The binder, an antibody Fv, covers a patch of a SWIM-type domain-containing protein from a Clostridiaceae bacterium, made up of a helix near the N-terminus, a strand with its preceding loop, and a later helix and loop. Structures and binding effects here are all computed, with no experimental measurements behind them.

Target sequence: MILNIKLNEIQELATNGKAYAEGRQFFTDGYIREMIYDAAKKQYQARIYDPETGDAITTITVNKQGRPIHASCSCDDFKQFVGCCSHLVASMLLAESTEINPGKKKI

Starting binder: VH: EVQLVQSGAEVKKPGDSLKISCKGSGYTFTNYYIGWVRQKPGKGLEWMGIIRVSKSSTRYSPSSLGQVSISVDKSISTAYLQWSSLKASDTAMYYCARIINKPGKLYPSGGMEYWGQGTLVTVSS VL: QSVLTQPPSVSAAPGQKVTISCSGSNSDFDEYEISWYQQLPETAPKLLIYENNKRPSGIPDRFSGSKSGTSATLGITGLQTGDEADYYCGTYDVNANVWVFGTGTKVTVL

Here is the predicted structure of the unmutated complex.
Amino acid sequence: MILNIKLNEIQELATNGKAYAEGRQFFTDGYIREMIYDAAKKQYQARIYDPETGDAITTITVNKQGRPIHASCSCDDFKQFVGCCSHLVASMLLAESTEINPGKKKI
Amino acid sequence: EVQLVQSGAEVKKPGDSLKISCKGSGYTFTNYYIGWVRQKPGKGLEWMGIIRVSKSSTRYSPSSLGQVSISVDKSISTAYLQWSSLKASDTAMYYCARIINKPGKLYPSGGMEYWGQGTLVTVSS
Amino acid sequence: QSVLTQPPSVSAAPGQKVTISCSGSNSDFDEYEISWYQQLPETAPKLLIYENNKRPSGIPDRFSGSKSGTSATLGITGLQTGDEADYYCGTYDVNANVWVFGTGTKVTVL
């Protein structure tokens, strides 16, 4: 399963430029420690190492076309601000670039 | 109390420029999308476009793309709809609306919760 | 691109029930969140229903929404002369990234 979203759409969903830049850094540095795709929930689930705040848990729910339609993160920034936090940006970047098979892929 | 207050009615000629406004109050303006909807005389509602206020990023309907410009001035909590050259077919009522925004929603899909009172634009020779 | 089709008009006597359908043109309709709007004569539209079946504060429970398959329905019970208006469904098409309104339905109270 590959997340159906363009890179410029991920940048648009980010709360601000800092969230996008930090999310890219988490992605490139390999801080996404685990990602699975739960086919029953149509949902990506990931654990992101964040050295400043501790691990964050993200979820990304998709429709039939693989488009992200709902997301969550355990971090304080997500709970306070509308849009994608840096952890969600990182999760989307990995899910867009890498095929995640149901019940198999762990990082 | 959330309010969207639009600028007054306009009577214009073909070829005129026009900028109409929609001022939001009673909420944090930058947290929401603002949509623009037109209604031609005797016709239904037609979505023209939306702006994500925090990023000033816009998306237009196919019929509005290249025909109008949507913008915001965050310092005065105001959204704008602007034409460089009006046509007689632009005669319509124009509404702005604030779209429901909830944590976890990635798109402006929650419905248009608050509406401005409308701005009637009449374009005739 | 999505098209939301509604009957042009419906009518009933005061106190009766009317239903208004909103039909999608493609198989993605079950993914849409449907909202409903009332437009009284010479006024701005007003949100009646969002997320298929939820009422904003101040909307009486005689207005209800449901969605099944390729169709959504607005129900109005206890019809009143003040309900005479145009009604629109609406949705955001996530795949095309556009808002779409239905074709509109005029409700007449007989």
């Amino acid at each position: 399963m590959i997340l159906n979203i363009k890179l410029n759409e991920i940048q648009e969903l980010a709360t601000n430029g800092k969230a996008y830049a930090e999310g890219r850094q988490f992605f490139t540095d390999g801080y996404i420690r685990e990602m699975i795709y739960d086919a029953a929930k149509k949902q990506y689930q990931a654990r992101i190492y964040d050295p400043e705040t501790g691990d964050a848990i993200t979820t990304i729910t998709v429709n039939k076309q693989g488009r992200p339609i709902h997301a969550s993160c355990s971090c304080d920034d997500f709970k306070q601000f509308v849009g994608c936090c840096s952890h969600l940006v990182a999760s989307m970047l990995l899910a867009e670039s890498t095929e995640i098979n149901p019940g198999k892929k762990k990082i | 109390e959330v309010q969207l207050v639009q600028s007054g009615a306009e009577v214009k000629k073909p070829g005129d420029s026009l900028k109409i406004s929609c001022k939001g109050s009673g909420y944090t303006f930058t947290n929401y999308y603002i949509g623009w909807v037109r209604q031609k005389p005797g016709k239904g509602l037609e979505w023209m476009g939306i702006i994500r206020v925090s990023k000033s990023s816009t998306r237009y309907s196919p019929s509005s793309l290249g025909q109008v410009s949507i913008s915001v001035d965050k310092s005065i909590s105001t959204a704008y709809l602007q034409w460089s050259s009006l046509k007689a077919s632009d005669t319509a009522m124009y509404y702005c609306a604030r779209i429901i925004n909830k944590p976890g929603k990635l798109y402006p899909s929650g419905g248009m919760e608050y509406w401005g009172q409308g701005t009637l634009v009449t374009v005739s020779s | 691109q999505s098209v939301l089709t509604q009957p042009p008009s419906v009518s009933a006597a005061p106190g009766q029930k009317v239903t208004i359908s909103c039909s999608g043109s493609n198989s993605d309709f079950d993914e849409y969140e449907i909202s409903w709007y009332q437009q009284l004569p010479e006024t701005a539209p007003k949100l009646l229903i969002y997320e298929n079946n939820k009422r904003p504060s101040g909307i009486p429970d005689r207005f209800s929404g449901s969605k099944s398959g390729t169709s959504a329905t607005l129900g109005i019970t206890g019809l009143q002369t003040g309900d005479e208006a145009d009604y629109y469904c609406g949705t955001y098409d996530v795949n095309a990234n556009v808002w779409v309104f239905g074709t509109g339905t005029k409700v007449t109270v007989l």

Numbering is sequential along each chain. Binder residues are labelled heavy or light, and unlabelled residues are the target's. Each mutant is built from the current lead, initially the starting binder, and compared with it.

The first mutant swaps heavy R to Y at position 52 and S to D at position 57, both hydrogen-bonded to E12. It also swaps light S to D at position 27, which grazes K64, and V to L at position 94, whose backbone bonds to R67. Predicted affinity decreases sharply. No reliable pose emerges; replacing a positive charge with a negative one near E12 may contribute.

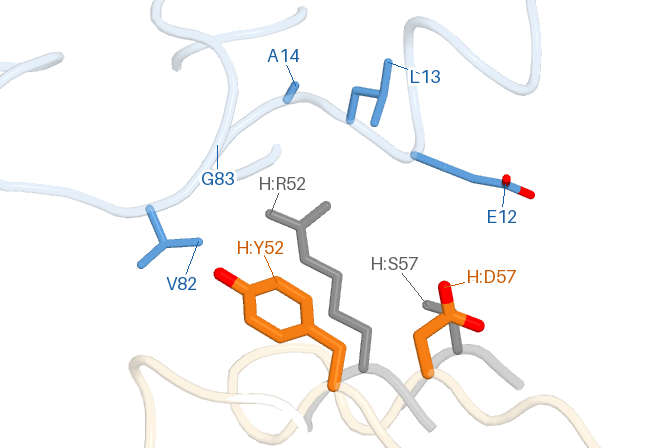
Heavy R52Y and S57D near E12 and A14, with old side chains gray, new ones orange and target residues blue. In every panel, a dashed line is a polar contact in that particular model; the text goes by what most predictions agree on, which may be fewer bonds.

Two CDR-H3 swaps follow: heavy L to V at position 106, which packs against P68 through A71 and M92, and Y to V at position 107, which bonds to R67 and the P68 backbone. Predicted affinity is lower. Heavy V106 meets L13 but loses A71 and M92, while heavy V107 only skims the surface. Valine seems too short here.

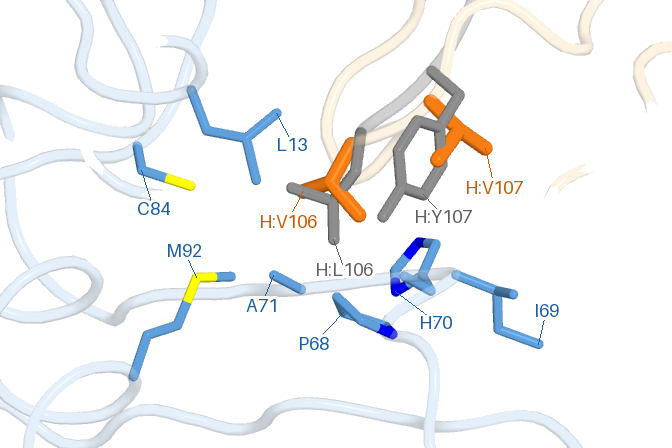
Heavy L106V and Y107V with L13, P68 through A71 and M92.

Next come heavy N to L at position 101, against V82, and G to P at position 104, backbone-bonded to A71. With them go light D to E at position 30, salt-bridged to K64, and E to R at position 31, bonded to N63 and K64. The set is predicted to diminish binding. Heavy L101 keeps V82, but heavy P104 trades its bond for packing on F78, plausibly because proline lacks a backbone NH. Light E30 loses the bridge, and light R31 moves to I69.

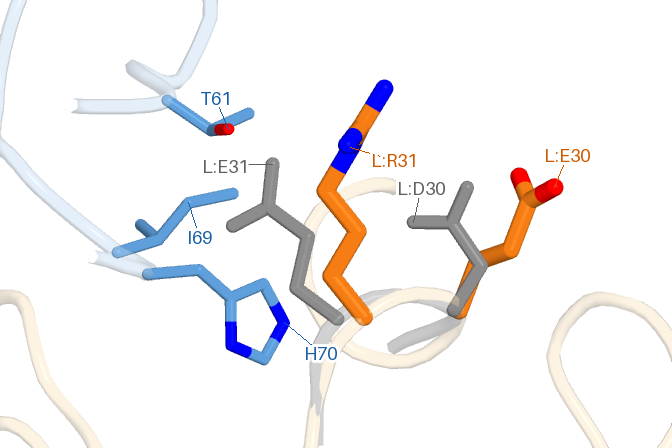
Light E31R and D30E near I69 and H70, with the old binder overlaid on the new pose.

Another mutant combines heavy S to G at position 57, an E12 partner, with light D to S at position 30, the K64 partner, and N to Q at position 95, bonded to N63 and Q65. Predicted affinity decreases. All three lose their polar bonds, and heavy G104 releases A71, so the cost is probably shared.

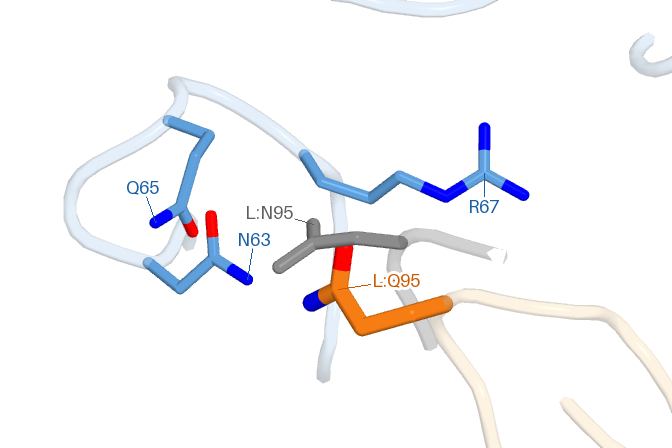
Light N95Q with N63, Q65 and R67.

Heavy P to Q at position 103, which brushes F78, comes with heavy I to P at position 99 and light V to R at position 98, neither in steady contact. Predicted affinity increases, and this becomes the current lead. Heavy Q103 packs against F78, and heavy L106 gains L13 and a backbone bond to I69. The other two swaps still make no steady contact, though they may reshape the loops.

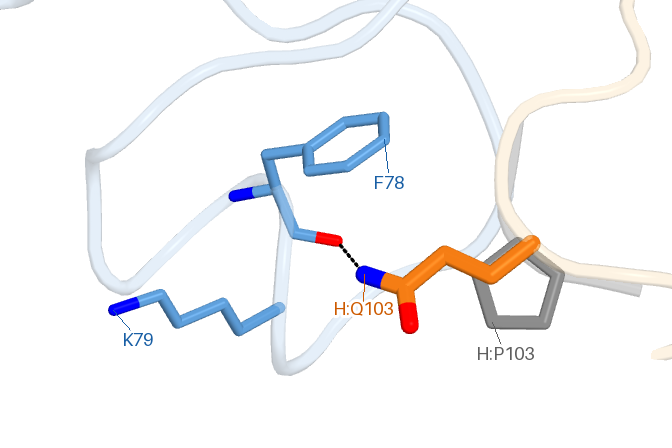
Heavy P103Q beside F78 and K79.

The next swaps are heavy K to Y at position 105, grazing I69 and H70, and light D to E at position 30, bridged to K64, plus heavy S to Q at position 109 and light Y to D at position 32, both without steady contacts. Together they are predicted to boost binding, and all four carry forward. Heavy Q109 bonds to the I69 backbone, probably thanks to its longer reach, and heavy Y107 settles against L13 and P68. Light E30 keeps the bridge, while heavy Y105 only brushes H70.

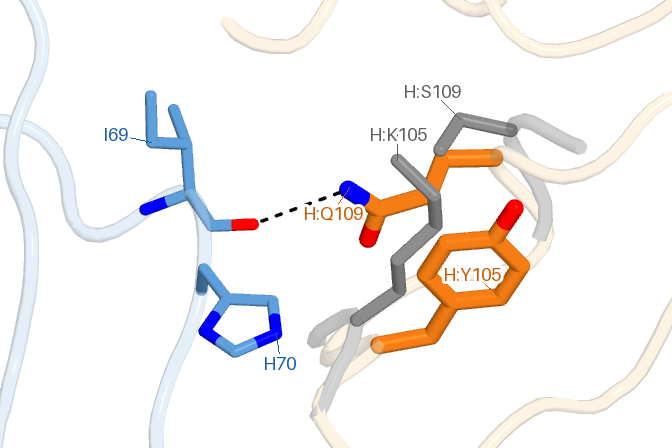
Heavy K105Y and S109Q beside I69 and H70.

Heavy Y to T at position 105, at the edge of H70, is paired with light N to I at position 97, bonded to E9. Predicted affinity is much lower. The pose shifts and the E9 bond disappears, but these few contacts do not explain so large a drop.

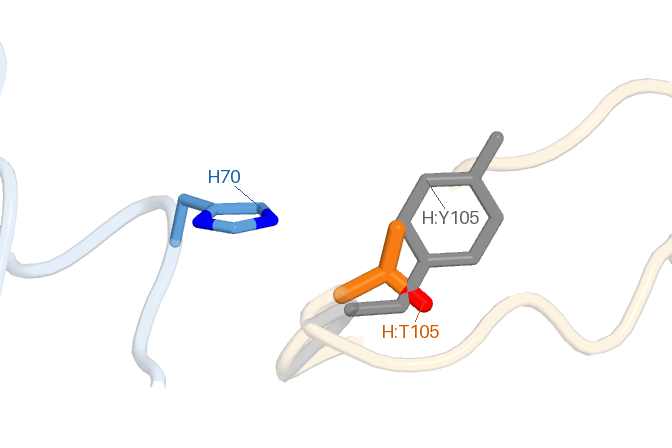
Heavy Y105T beside H70.

Heavy S to G at position 57, bonded to E12, now joins Q to P at position 103, against F78. The light chain takes D to E at position 28, bonded to Q65, and N to D at position 97, bonded to E9. Predicted affinity decreases. The F78 and Q65 contacts survive, but E12 loses its heavy-chain hydroxyl partner and its salt bridge with heavy R52. Light D97 leaves E9, likely through charge repulsion.

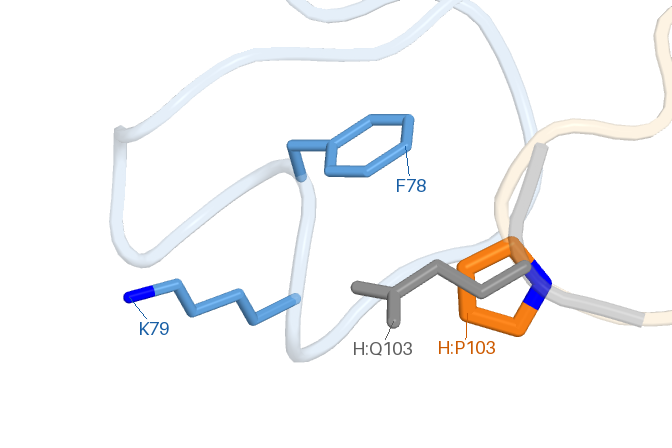
Heavy Q103P beside F78 and K79.

The following mutant swaps heavy N to A at position 101, against V82; light E to D at position 31, now bridged to K42; and light N to D at position 95, contacting N63, Q65 and R67. Predicted affinity is essentially unchanged, so the lead stays. Light D31 keeps K42, and a new bridge from light D95 to R67 may offset the lost V82 packing.

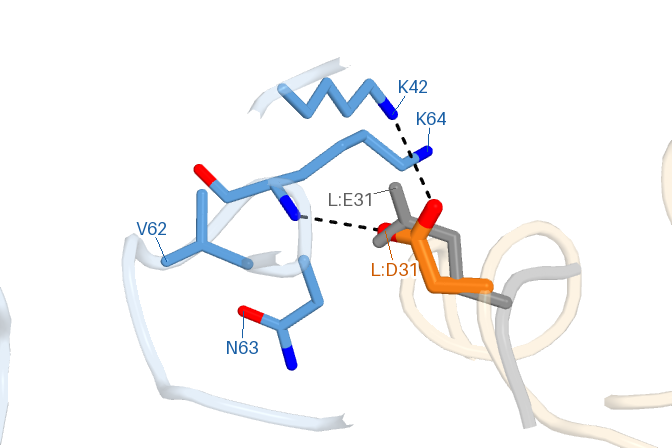
Light E31D with K42, N63 and K64.

Three consecutive heavy residues along the P68 to A71 stretch change: Y to I at position 105, L to P at position 106 and Y to G at position 107. Light V to I at position 94, touching R67 and I69, accompanies them. These swaps are predicted to diminish binding greatly. The model finds no dependable pose, probably because the loop loses both its packing surface and its shape.

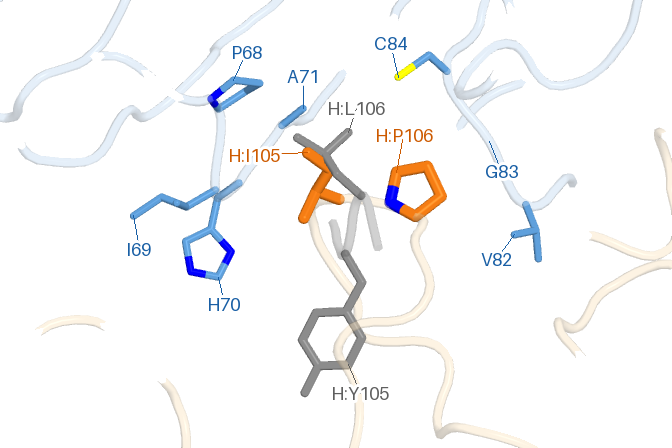
Heavy L106P and Y105I near P68 through A71.

Two heavy reversions follow, Q to P at position 103, against F78, and Q to S at position 109, bonded to I69. Light E to D at position 30, bridged to K64, and V to N at position 94, on R67 and I69, come too. Predicted affinity is lower. Only heavy S109 among the four loses its contact, while heavy Y107 releases P68 and light N97 releases E9. This fits a supporting role for the longer glutamine at heavy 109.

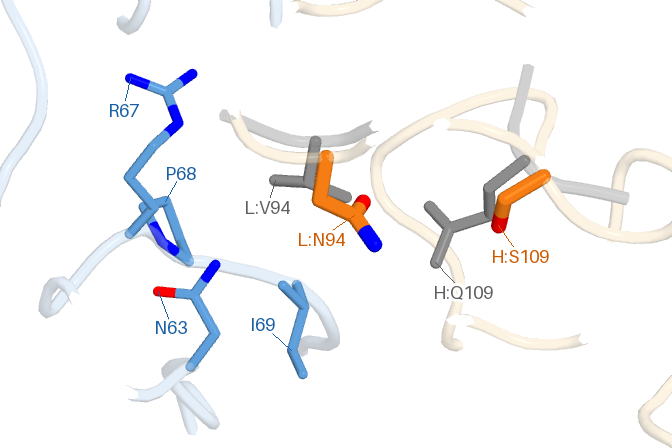
Light V94N and heavy Q109S near R67, P68 and I69.

Heavy K to Y at position 55, bonded to the backbone of Q11, E12 and A14, is combined with light N to L at position 95, bonded to N63 and Q65. Predicted affinity decreases steeply. Heavy Y55 bonds to N16 and G17 instead, E12 loses its salt bridge and its bond to heavy S57, and light L95 merely packs on Q65. Tyrosine likely cannot replace an ammonium group serving several carbonyls at the helix end.

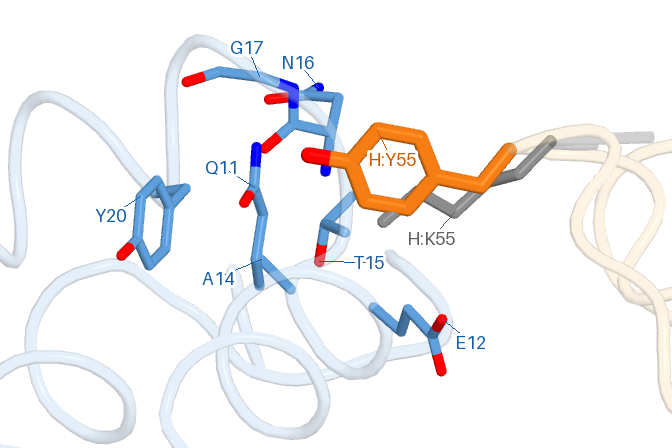
Heavy K55Y near Q11, E12, A14, N16 and G17.

Next are heavy Y to F at position 107, on L13 and P68, and light E to F at position 31, contacting K42, N63 and K64. Predicted affinity holds about level, and neither is kept. Heavy F107 retains only L13, and light F31 loses steady contact. The lost bonds may be dispensable, or offset by new light-chain contacts with K64 and R67.

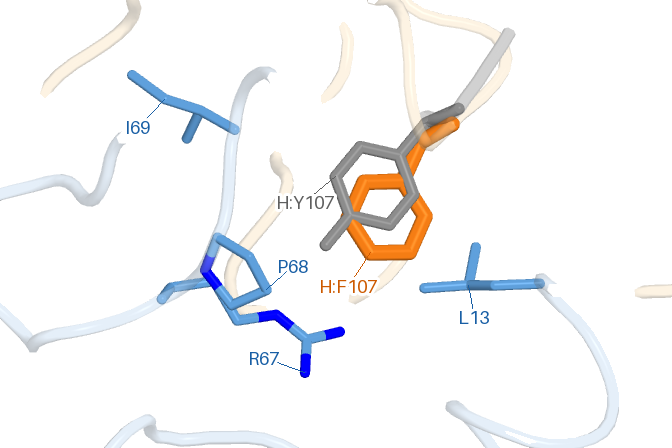
Heavy Y107F with L13, R67 and P68.

Heavy R to N at position 52, bridged to E12, comes with light V to G at position 94, on R67 and I69. Predicted affinity is far lower. Heavy N52 makes no steady contact, and neighbouring bonds to Q11 and E12 break. Light G94 keeps its backbone bond but loses I69. The arginine probably anchors this polar cluster, though no mutant tests it alone.

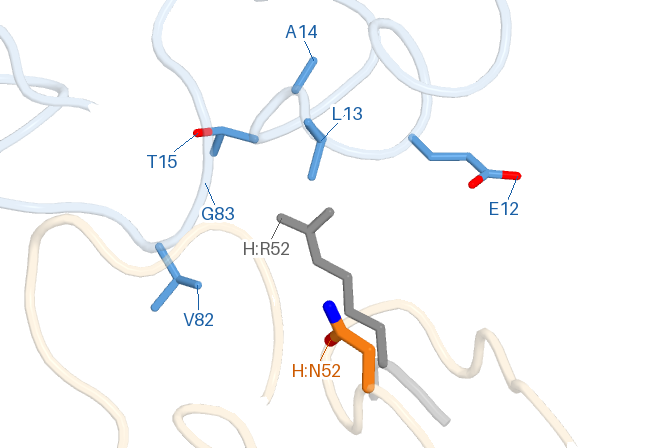
Heavy R52N near E12 and A14.

Heavy S to T at position 57, bonded to E12, joins light D to M at position 28, bonded to Q65, and N to Y at position 97, bonded to E9. Predicted affinity barely moves, leaving the lead in place. Heavy T57 preserves its hydroxyl bond. Light Y97 packs on E9 and bonds to R67, perhaps compensating as light M28 loses Q65.

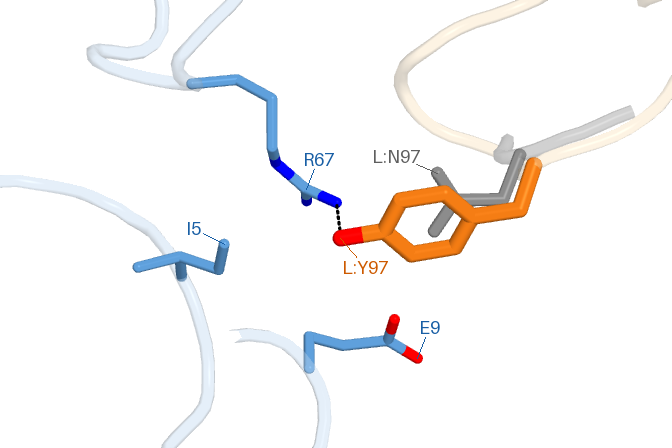
Light N97Y with E9 and R67.

Heavy N to Y at position 101, against V82, is paired with light E to Y at position 30, bridged to K64. Predicted affinity increases, and both are kept. Heavy Y101 and heavy N31 pack on V82, while light Y30 lies against K64. The rings may bury more nonpolar surface, outweighing the lost bridge, but their contributions cannot be separated.

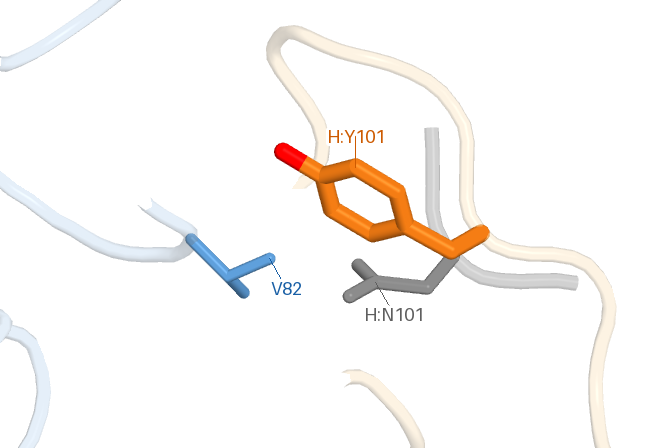
Heavy N101Y beside V82.

This mutant is the best overall, with a confidently modelled interface and much higher predicted affinity than the start. It carries heavy P99, Y101, Q103, Y105 and Q109, and light Y30, D32 and R98.

Final binder: VH: EVQLVQSGAEVKKPGDSLKISCKGSGYTFTNYYIGWVRQKPGKGLEWMGIIRVSKSSTRYSPSSLGQVSISVDKSISTAYLQWSSLKASDTAMYYCARPIYKQGYLYPQGGMEYWGQGTLVTVSS VL: QSVLTQPPSVSAAPGQKVTISCSGSNSDFYEDEISWYQQLPETAPKLLIYENNKRPSGIPDRFSGSKSGTSATLGITGLQTGDEADYYCGTYDVNANRWVFGTGTKVTVL

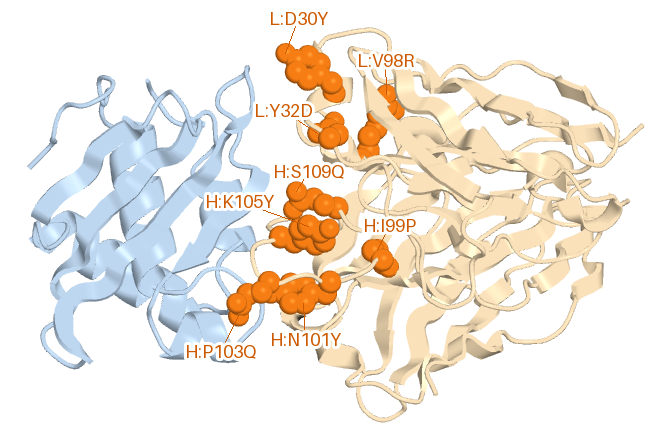
The final complex, with the target pale blue, the binder pale orange and side chains that differ from the start as orange spheres.

The predictions favor a polar grip on Q11 through A14, with positive side chains at heavy 52 and 55 and a small hydroxyl at heavy 57. Along the central strand, they favor glycine at heavy 104 for backbone pairing with A71, leucine at heavy 106 reaching M92, an aromatic at heavy 107 against L13, and glutamine at heavy 109 for the I69 backbone. At the edges, they favor glutamine at heavy 103 on F78, tyrosines at heavy 101 and light 30 on V82 and K64, and a short polar residue at light 95 near N63. Light 28 and 31 appear more tolerant.

Although every swap was tested in combination, the predictions argue against removing the positive charges near E12, shrinking heavy 106 and 107, placing proline at heavy 104 or 106, and setting an acid opposite E9 or E12.